The target was an acyl-CoA thioesterase from Pseudomonadota.

Target sequence: MKEIYSTTVALRWGDMDQIGHVNNTVYFRCFEQARVEWIALFPESADNNPAYVVIVHTECSFLKELKAPGVVEIKVLAGEVGRSSLVQKYEMRRTDAPEVLVATGSAKMVWVSPETGRSTPIPDCFKGTLGTQE

Starting minibinder sequence: SIYYYRVIAYASFVDLEGEERELLVLKVRKSDKTAEEVREELHDRLIKMIKGFIASEYGDDNAEVDMYLEVVRLN

Predicted structure:
């Protein structure tokens, strides 16, 4: 799988639950942040990018407990690439312990026409990043 | 001024088998308007688009869609 983006997200003291571990919902928030940041590289004014993105499925595998405060790195990888769809994969690691994979995740994305809601080809502006060659 | 907005629609509907489904719609939008103006402009258009998606992907031309629309300025 090809890495298409990487970012960091701060873990705040308030992200922990009563047990003293980062709440599971925060993991999804971190993946969402990375996803939004990647989409933001391709604003509406980018070359031929009128389509909206529909997220139809998400998952997270919680491999290690996290404590706050701290910083996690989220690597975003391209999984299956279709005509109108992309499966993104995520890897989460603490920046101070990068040898330990703490979580993985995925999201299935479909590009759609704002006028009809029907699927459209992935806009060209994304394709250079996704490695569209066989 | 020109602003970039994160547009996120949280949508739910009940499919033809009676199962509740959730969809998330995401766009980064460029506009010179306020977040509230962008939200007002997009609200009904996004519901219509989501109904079109459901018709295409789930075969349901008559889905009732519940939607919450969030528009957040990025710059």
């Amino acid at each position: 799988m090809k890495e298409i983006y990487s970012t960091t997200v701060a873990l705040r003291w308030g992200d922990m639950d009563q047990i003293g571990h980062v709440n599971n919902t925060v993991y999804f928030r971190c993946f969402e942040q990375a996803r939004v940041e990647w989409i933001a590289l391709f604003p509406e004014s980018a070359d031929n990018n009128p389509a909206y993105v529909v997220i139809v499925h998400t998952e997270c595998s919680f491999l290690k407990e996290l404590k706050a405060p701290g910083v996690v790195e989220i690597k975003v990888l391209a999984g299956e690439v279709g005509r109108s769809s992309l499966v993104q994969k995520y890897e989460m690691r603490r920046t101070d312990a990068p040898e330990v994979l703490v979580a993985t995740g995925s999201a299935k994305m479909v590009w759609v026409s704002p006028e009809t809601g029907r699927s459209t080809p992935i806009p060209d502006c994304f394709k250079g990043t996704l490695g569209t060659q066989e | 001024s020109i602003y970039y907005y994160r547009v996120i629609a949280y949508a739910s509907f009940v499919d033809l088998e009676g199962e509740e489904r959730e969809l998330l719609v995401l766009k980064v939008r460029k506009s010179d308007k306020t977040a509230e103006e962008v939200r007002e402009e997009l609200h009904d258009r996004l519901i219509k688009m989501i109904k079109g998606f459901i018709a295409s992907e789930y075969g349901d031309d008559n889905a009732e869609v519940d939607m919450y629309l969030e528009v957040v300025r990025l710059n």

All structures and binding outcomes described here were computed, and none was measured.

## Round 1: L46→Y

With L46→Y in place, predicted binding was far weaker than for the baseline, at this point the starting design. L46, in the binder's first helix, rested against target Y52. Tyrosine kept that contact, but binder V28 lost target I39, binder M49 lost target S113, and binder R29 lost its hydrogen bond to target Y52. The larger, more polar side chain probably disturbed the surrounding fit.

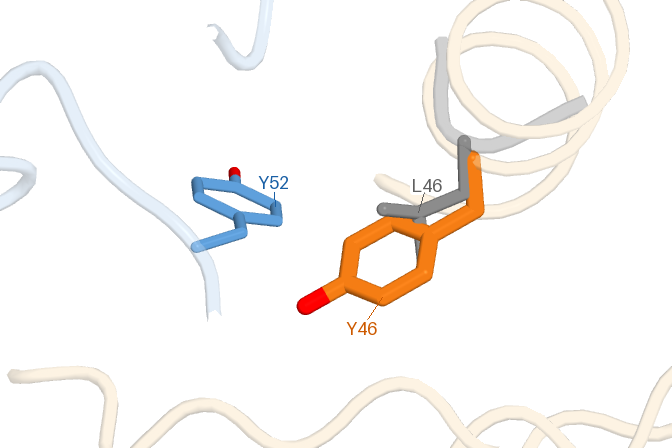
L46→Y beside target Y52, with the old side chain in gray, the new one in orange and the target in blue. The close-ups each come from a single predicted structure, whose polar contacts are dashed; only those that persist from model to model count as bonds in the text.

## Round 2: R6→I + F53→I

Relative to the baseline, R6→I + F53→I reduced predicted binding. On the binder's first strand, R6 had leaned on target V36, whereas isoleucine only grazed V36 and I39. In the binder's first helix, F53 had covered target V54, V56, V112 and G117, and isoleucine retained only V112. Other contacts came and went. Poorer coverage of this nonpolar patch was a plausible cause, although neither change was tested alone.

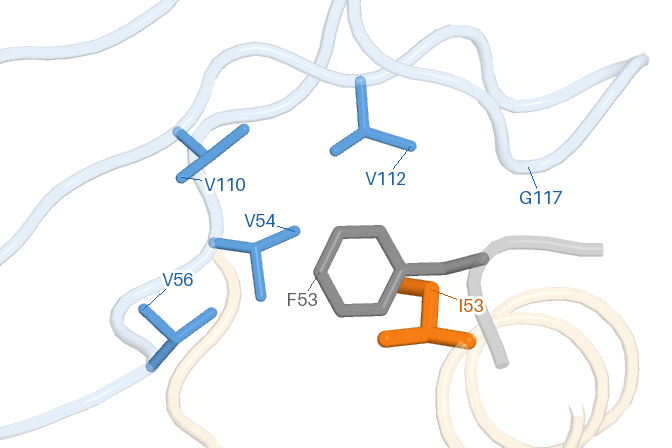
F53→I with target V54, V56, V110, V112 and G117.

## Round 3: F53→E

The binder carrying F53→E fell far short of the baseline in predicted binding. It could not be placed reliably on the target, so there were no new contacts to interpret. Glutamate presumably suited the valine patch poorly, since burying a carboxylate strips away its water without supplying a partner for the charge.

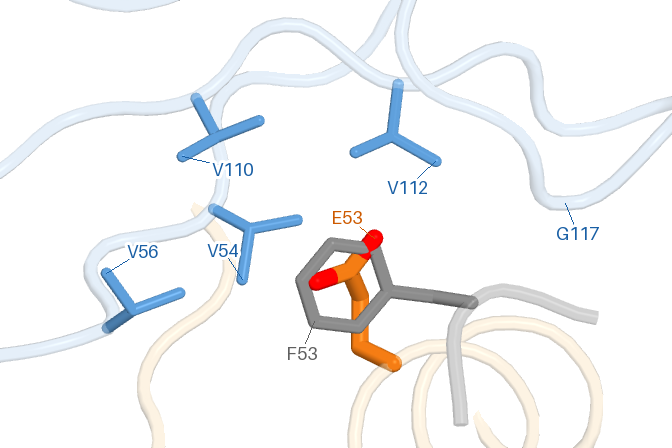
F53→E and the target patch around V54, V56 and V112.

## Round 4: F53→Y

According to the structural model, F53→Y decreased binding to the target. Tyrosine still met target V54, V112 and G117 but lost V56. Elsewhere, binder I8 gained target E32, and binder R29 lost its hydrogen bond to target Y52. An aromatic ring was apparently not enough, perhaps because the added hydroxyl fitted badly among nonpolar neighbors.

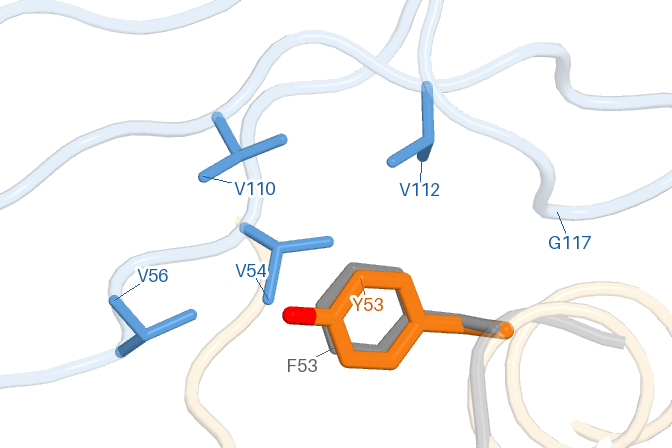
F53→Y near target V54, V56, V112 and G117.

## Round 5: L24→Q

The predicted effect of L24→Q was stronger binding. L24, on the binder's second strand, lay against target I55 and shared a backbone hydrogen bond with it. Glutamine preserved both interactions and added hydrogen bonds to E32 and R35 on a target helix. Binder Y10 also gained a hydrogen bond to target E32.

An amide can both donate and accept hydrogen bonds, which probably suited these charged neighbors better than leucine's hydrocarbon tip. This variant became the baseline.

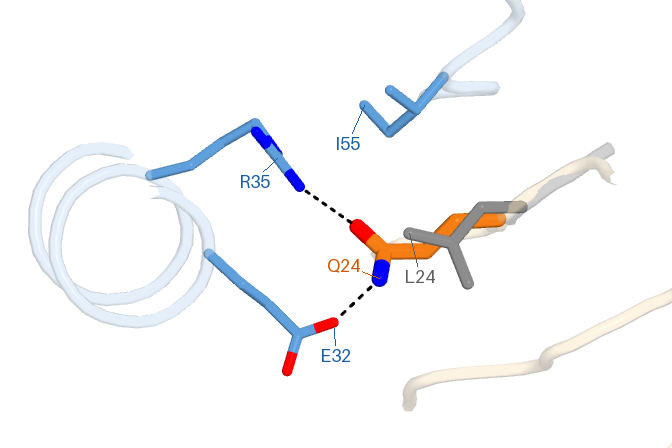
L24→Q with target E32, R35 and I55.

## Round 6: G52→L

Once G52→L was made, the binder was expected to bind about as well as the baseline. G52, in the binder's first helix, had only brushed target loop residues T116 and G117. Leucine made fuller contact with T116, and binder Y4 gained target P43. Extra contact did not translate into a clear benefit, and glycine stayed.

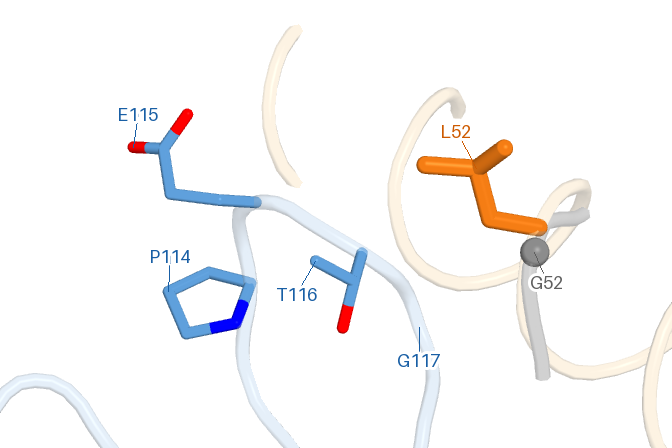
G52→L beside target P114, E115, T116 and G117.

## Round 7: I8→L + V25→R

With I8→L + V25→R in place, modelled binding was far weaker than for the baseline. I8, on the binder's first strand, had made only slight contact with target V36, while V25, on the second, sat against target Y52. No reliable bound arrangement emerged for the variant. A long, charged arginine in place of a compact valine seemed the likelier cause, but the two changes were not separated.

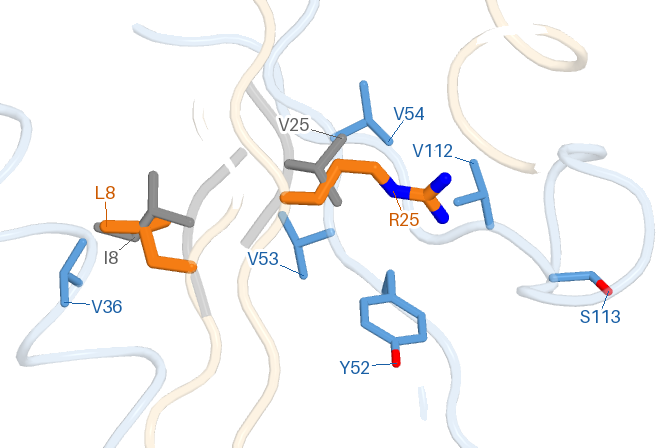
I8→L + V25→R with target V36, Y52, V53, V54, V112 and S113.

## Round 8: E22→D + F53→M

Relative to the baseline, E22→D + F53→M did essentially nothing to predicted binding. Binder position 22, on the second strand, skimmed target I55 and V56 with either acid. Methionine at binder position 53 kept target V54, V56 and G117, though it lost V112. Its flexible, nonpolar chain appeared to be a workable substitute for phenylalanine, at least in this pairing. Neither change was kept.

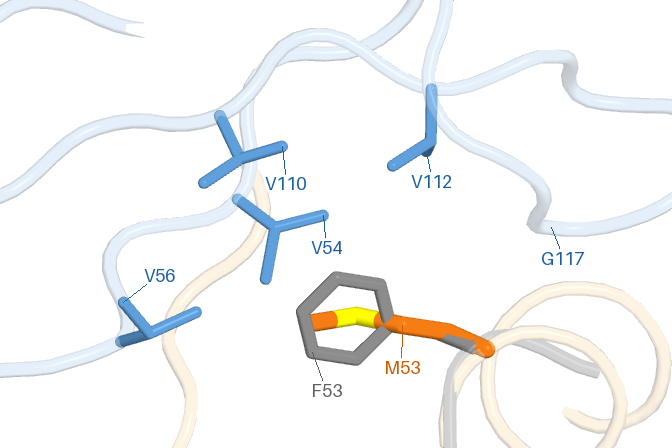
F53→M among target V54, V56, V110, V112 and G117.

## Round 9: Y10→N + F53→E

The binder carrying Y10→N + F53→E underperformed the baseline by a wide margin in predicted binding. On its first strand, Y10 had lain against target E32 and hydrogen-bonded to it, but the shorter asparagine scarcely reached it. Glutamate at binder position 53 retained only target V54, and binder L23, L26 and V28 lost target V54, I39 and A40, respectively. Because F53→E had already been very damaging alone, the cost of Y10→N remained unknown.

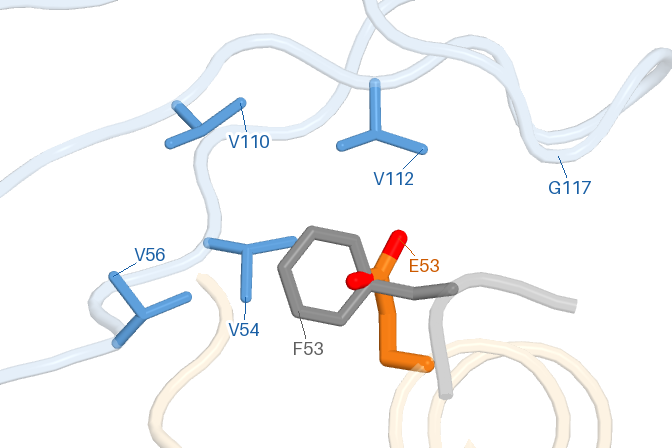
F53→E with target V54, V56, V112 and G117.

## Round 10: K27→F + R29→Y

According to the structural model, K27→F + R29→Y increased binding to the target. Both positions lay on the binder's second strand. K27 had touched target Y52 and hydrogen-bonded to the backbone of target S45, N49 and A51. Phenylalanine gave up those bonds but stayed against Y52. Binder position 29 had only glancing contact with target A46 and Y52, before and after.

Binder Y4 and I8 gained target P43 and V36, respectively, and binder L74 replaced V28 against target A40. Aromatic packing on target Y52 may have outweighed the lost hydrogen bonds, but this round could not divide the credit. Both changes joined L24→Q in the baseline.

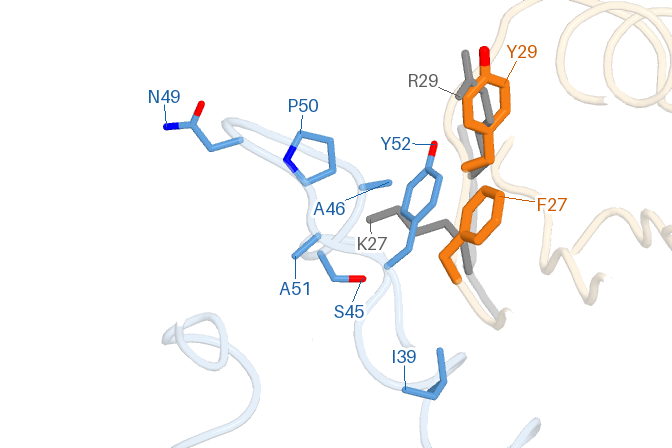
K27→F + R29→Y near target S45, A46, N49, A51 and Y52.

## Round 11: E40→K

The predicted effect of E40→K was that binding became neither stronger nor weaker. Neither side chain at this position in the binder's first helix made lasting contact with the target, which probably explained why reversing the charge mattered so little. The baseline kept E40.

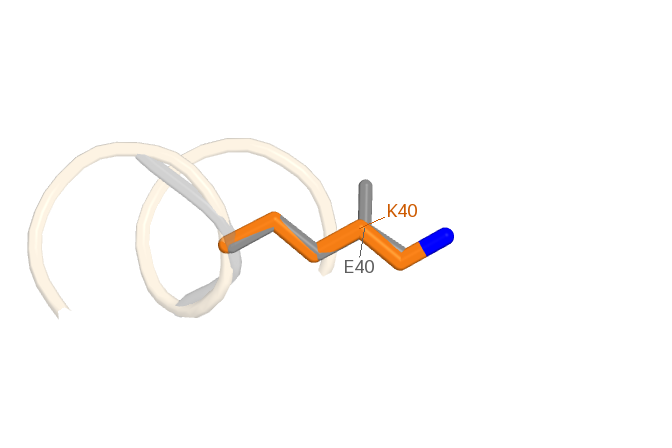
E40→K on the binder, with no target residue near enough to be drawn.

## Round 12: F27→R

Once F27→R was made, the binder was expected to bind worse than the baseline. Arginine still met target Y52 and also reached P50. However, binder L26 lost target R35, binder L74 lost target A40, and binder M49 exchanged target S113 for G117. With binder Y29 unchanged, this comparison isolated position 27 and suggested that an aromatic ring served better there than a long, positively charged chain.

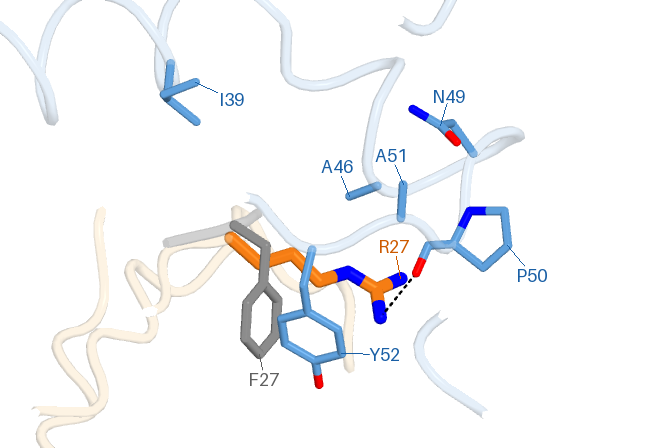
F27→R with target P50, Y52 and their neighbors.

## Round 13: H43→T + S56→D

With H43→T + S56→D in place, computed binding was about the same as for the baseline. Both sites belonged to the binder's first helix, where position 43 had no persistent target contact in either form. Aspartate at position 56 might have paired with target R118, but like serine it made only marginal contact. Neither change was carried forward.

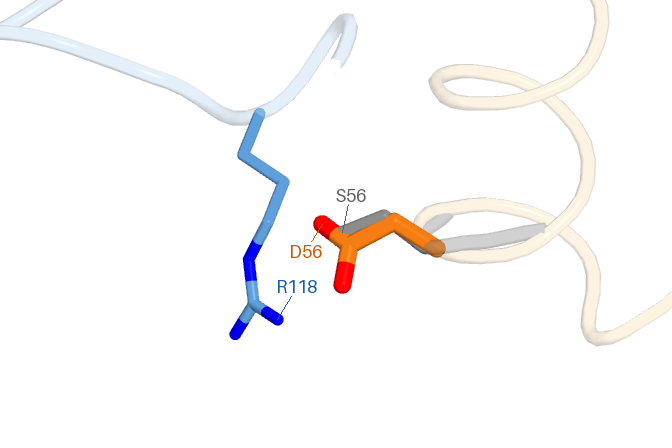
S56→D near target R118.

## Round 14: L26→Y + F53→V

Relative to the baseline, L26→Y + F53→V greatly reduced predicted binding. L26, on the binder's second strand, nestled among target R35, V36, I39 and I55 and made a backbone hydrogen bond with target V53. Tyrosine kept all of these and added hydrogen bonds to target E32 and R35, while binder Q24 lost its own to E32. Valine at binder position 53 no longer reached target V56.

Binder V28 and M49 also lost target I39 and S113, respectively. Crowding by tyrosine, thinner coverage by valine, or both could have been responsible.

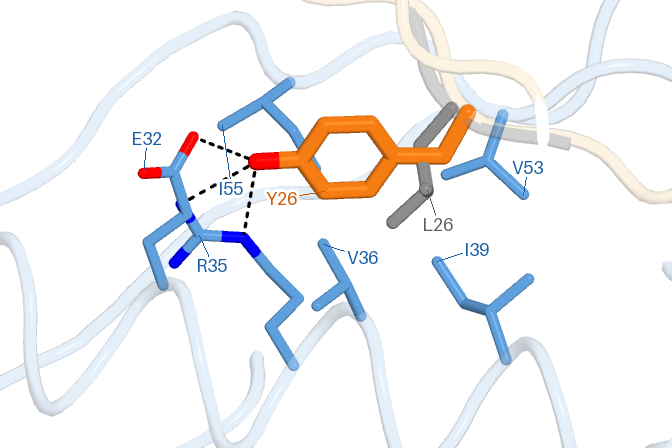
L26→Y with target E32, R35, V36, I39, V53 and I55.

## Round 15: L26→M

The binder carrying L26→M roughly matched the baseline in predicted binding. Methionine reproduced leucine's contacts with target R35, V36, I39 and I55, and the backbone bond to target V53 persisted. The site seemed to accept another nonpolar chain of similar size, but leucine was retained.

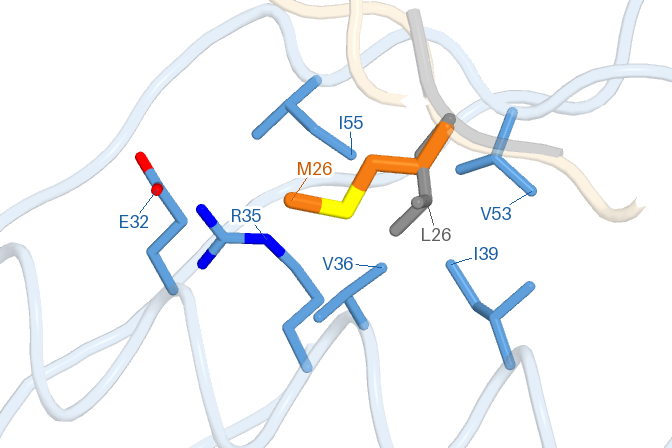
L26→M among target R35, V36, I39 and I55.

## Round 16: V28→I

According to the structural model, V28→I left binding essentially unaffected. V28, on the binder's second strand, touched target I39, P43 and A46. Isoleucine traded P43 for target A40, which binder L74 then lost. The extra carbon appeared merely to redistribute contacts, and the change was not kept.

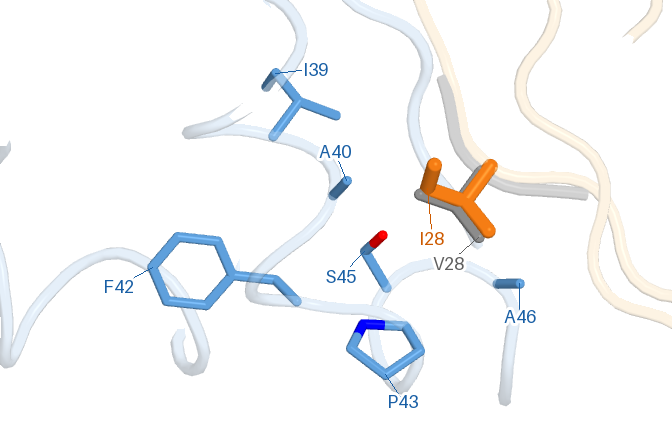
V28→I beside target I39, A40, P43 and A46.

## The final design and what the predictions favored

The best design carried L24→Q + K27→F + R29→Y. It was predicted to bind far better than the starting design, and its interface was modelled with confidence.

Final sequence: SIYYYRVIAYASFVDLEGEERELQVLFVYKSDKTAEEVREELHDRLIKMIKGFIASEYGDDNAEVDMYLEVVRLN

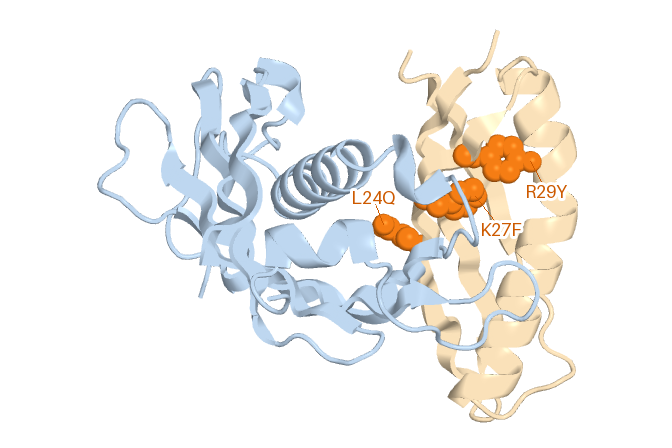
The final complex, with the target in pale blue, the binder in pale orange and the side chains from L24→Q + K27→F + R29→Y as orange spheres.

The predictions favored a binder whose second strand paired with target I55 and V53 through the backbone at positions 24 and 26. Glutamine suited position 24, where it joined binder Y10 at target E32 and also reached target R35. Binder position 26 accepted leucine or methionine, and position 28 valine or isoleucine. Phenylalanine was preferred at position 27, joining binder V25, L46 and M49 around target Y52. The target's valine patch favored phenylalanine at binder position 53, with methionine apparently tolerated.

The substitutions to avoid, on these predictions, were glutamate or tyrosine at binder position 53, tyrosine at 46 and arginine at 27. Arginine at 25, tyrosine at 26, and isoleucine or valine at 53 were also suspect, although each was tested only alongside another change.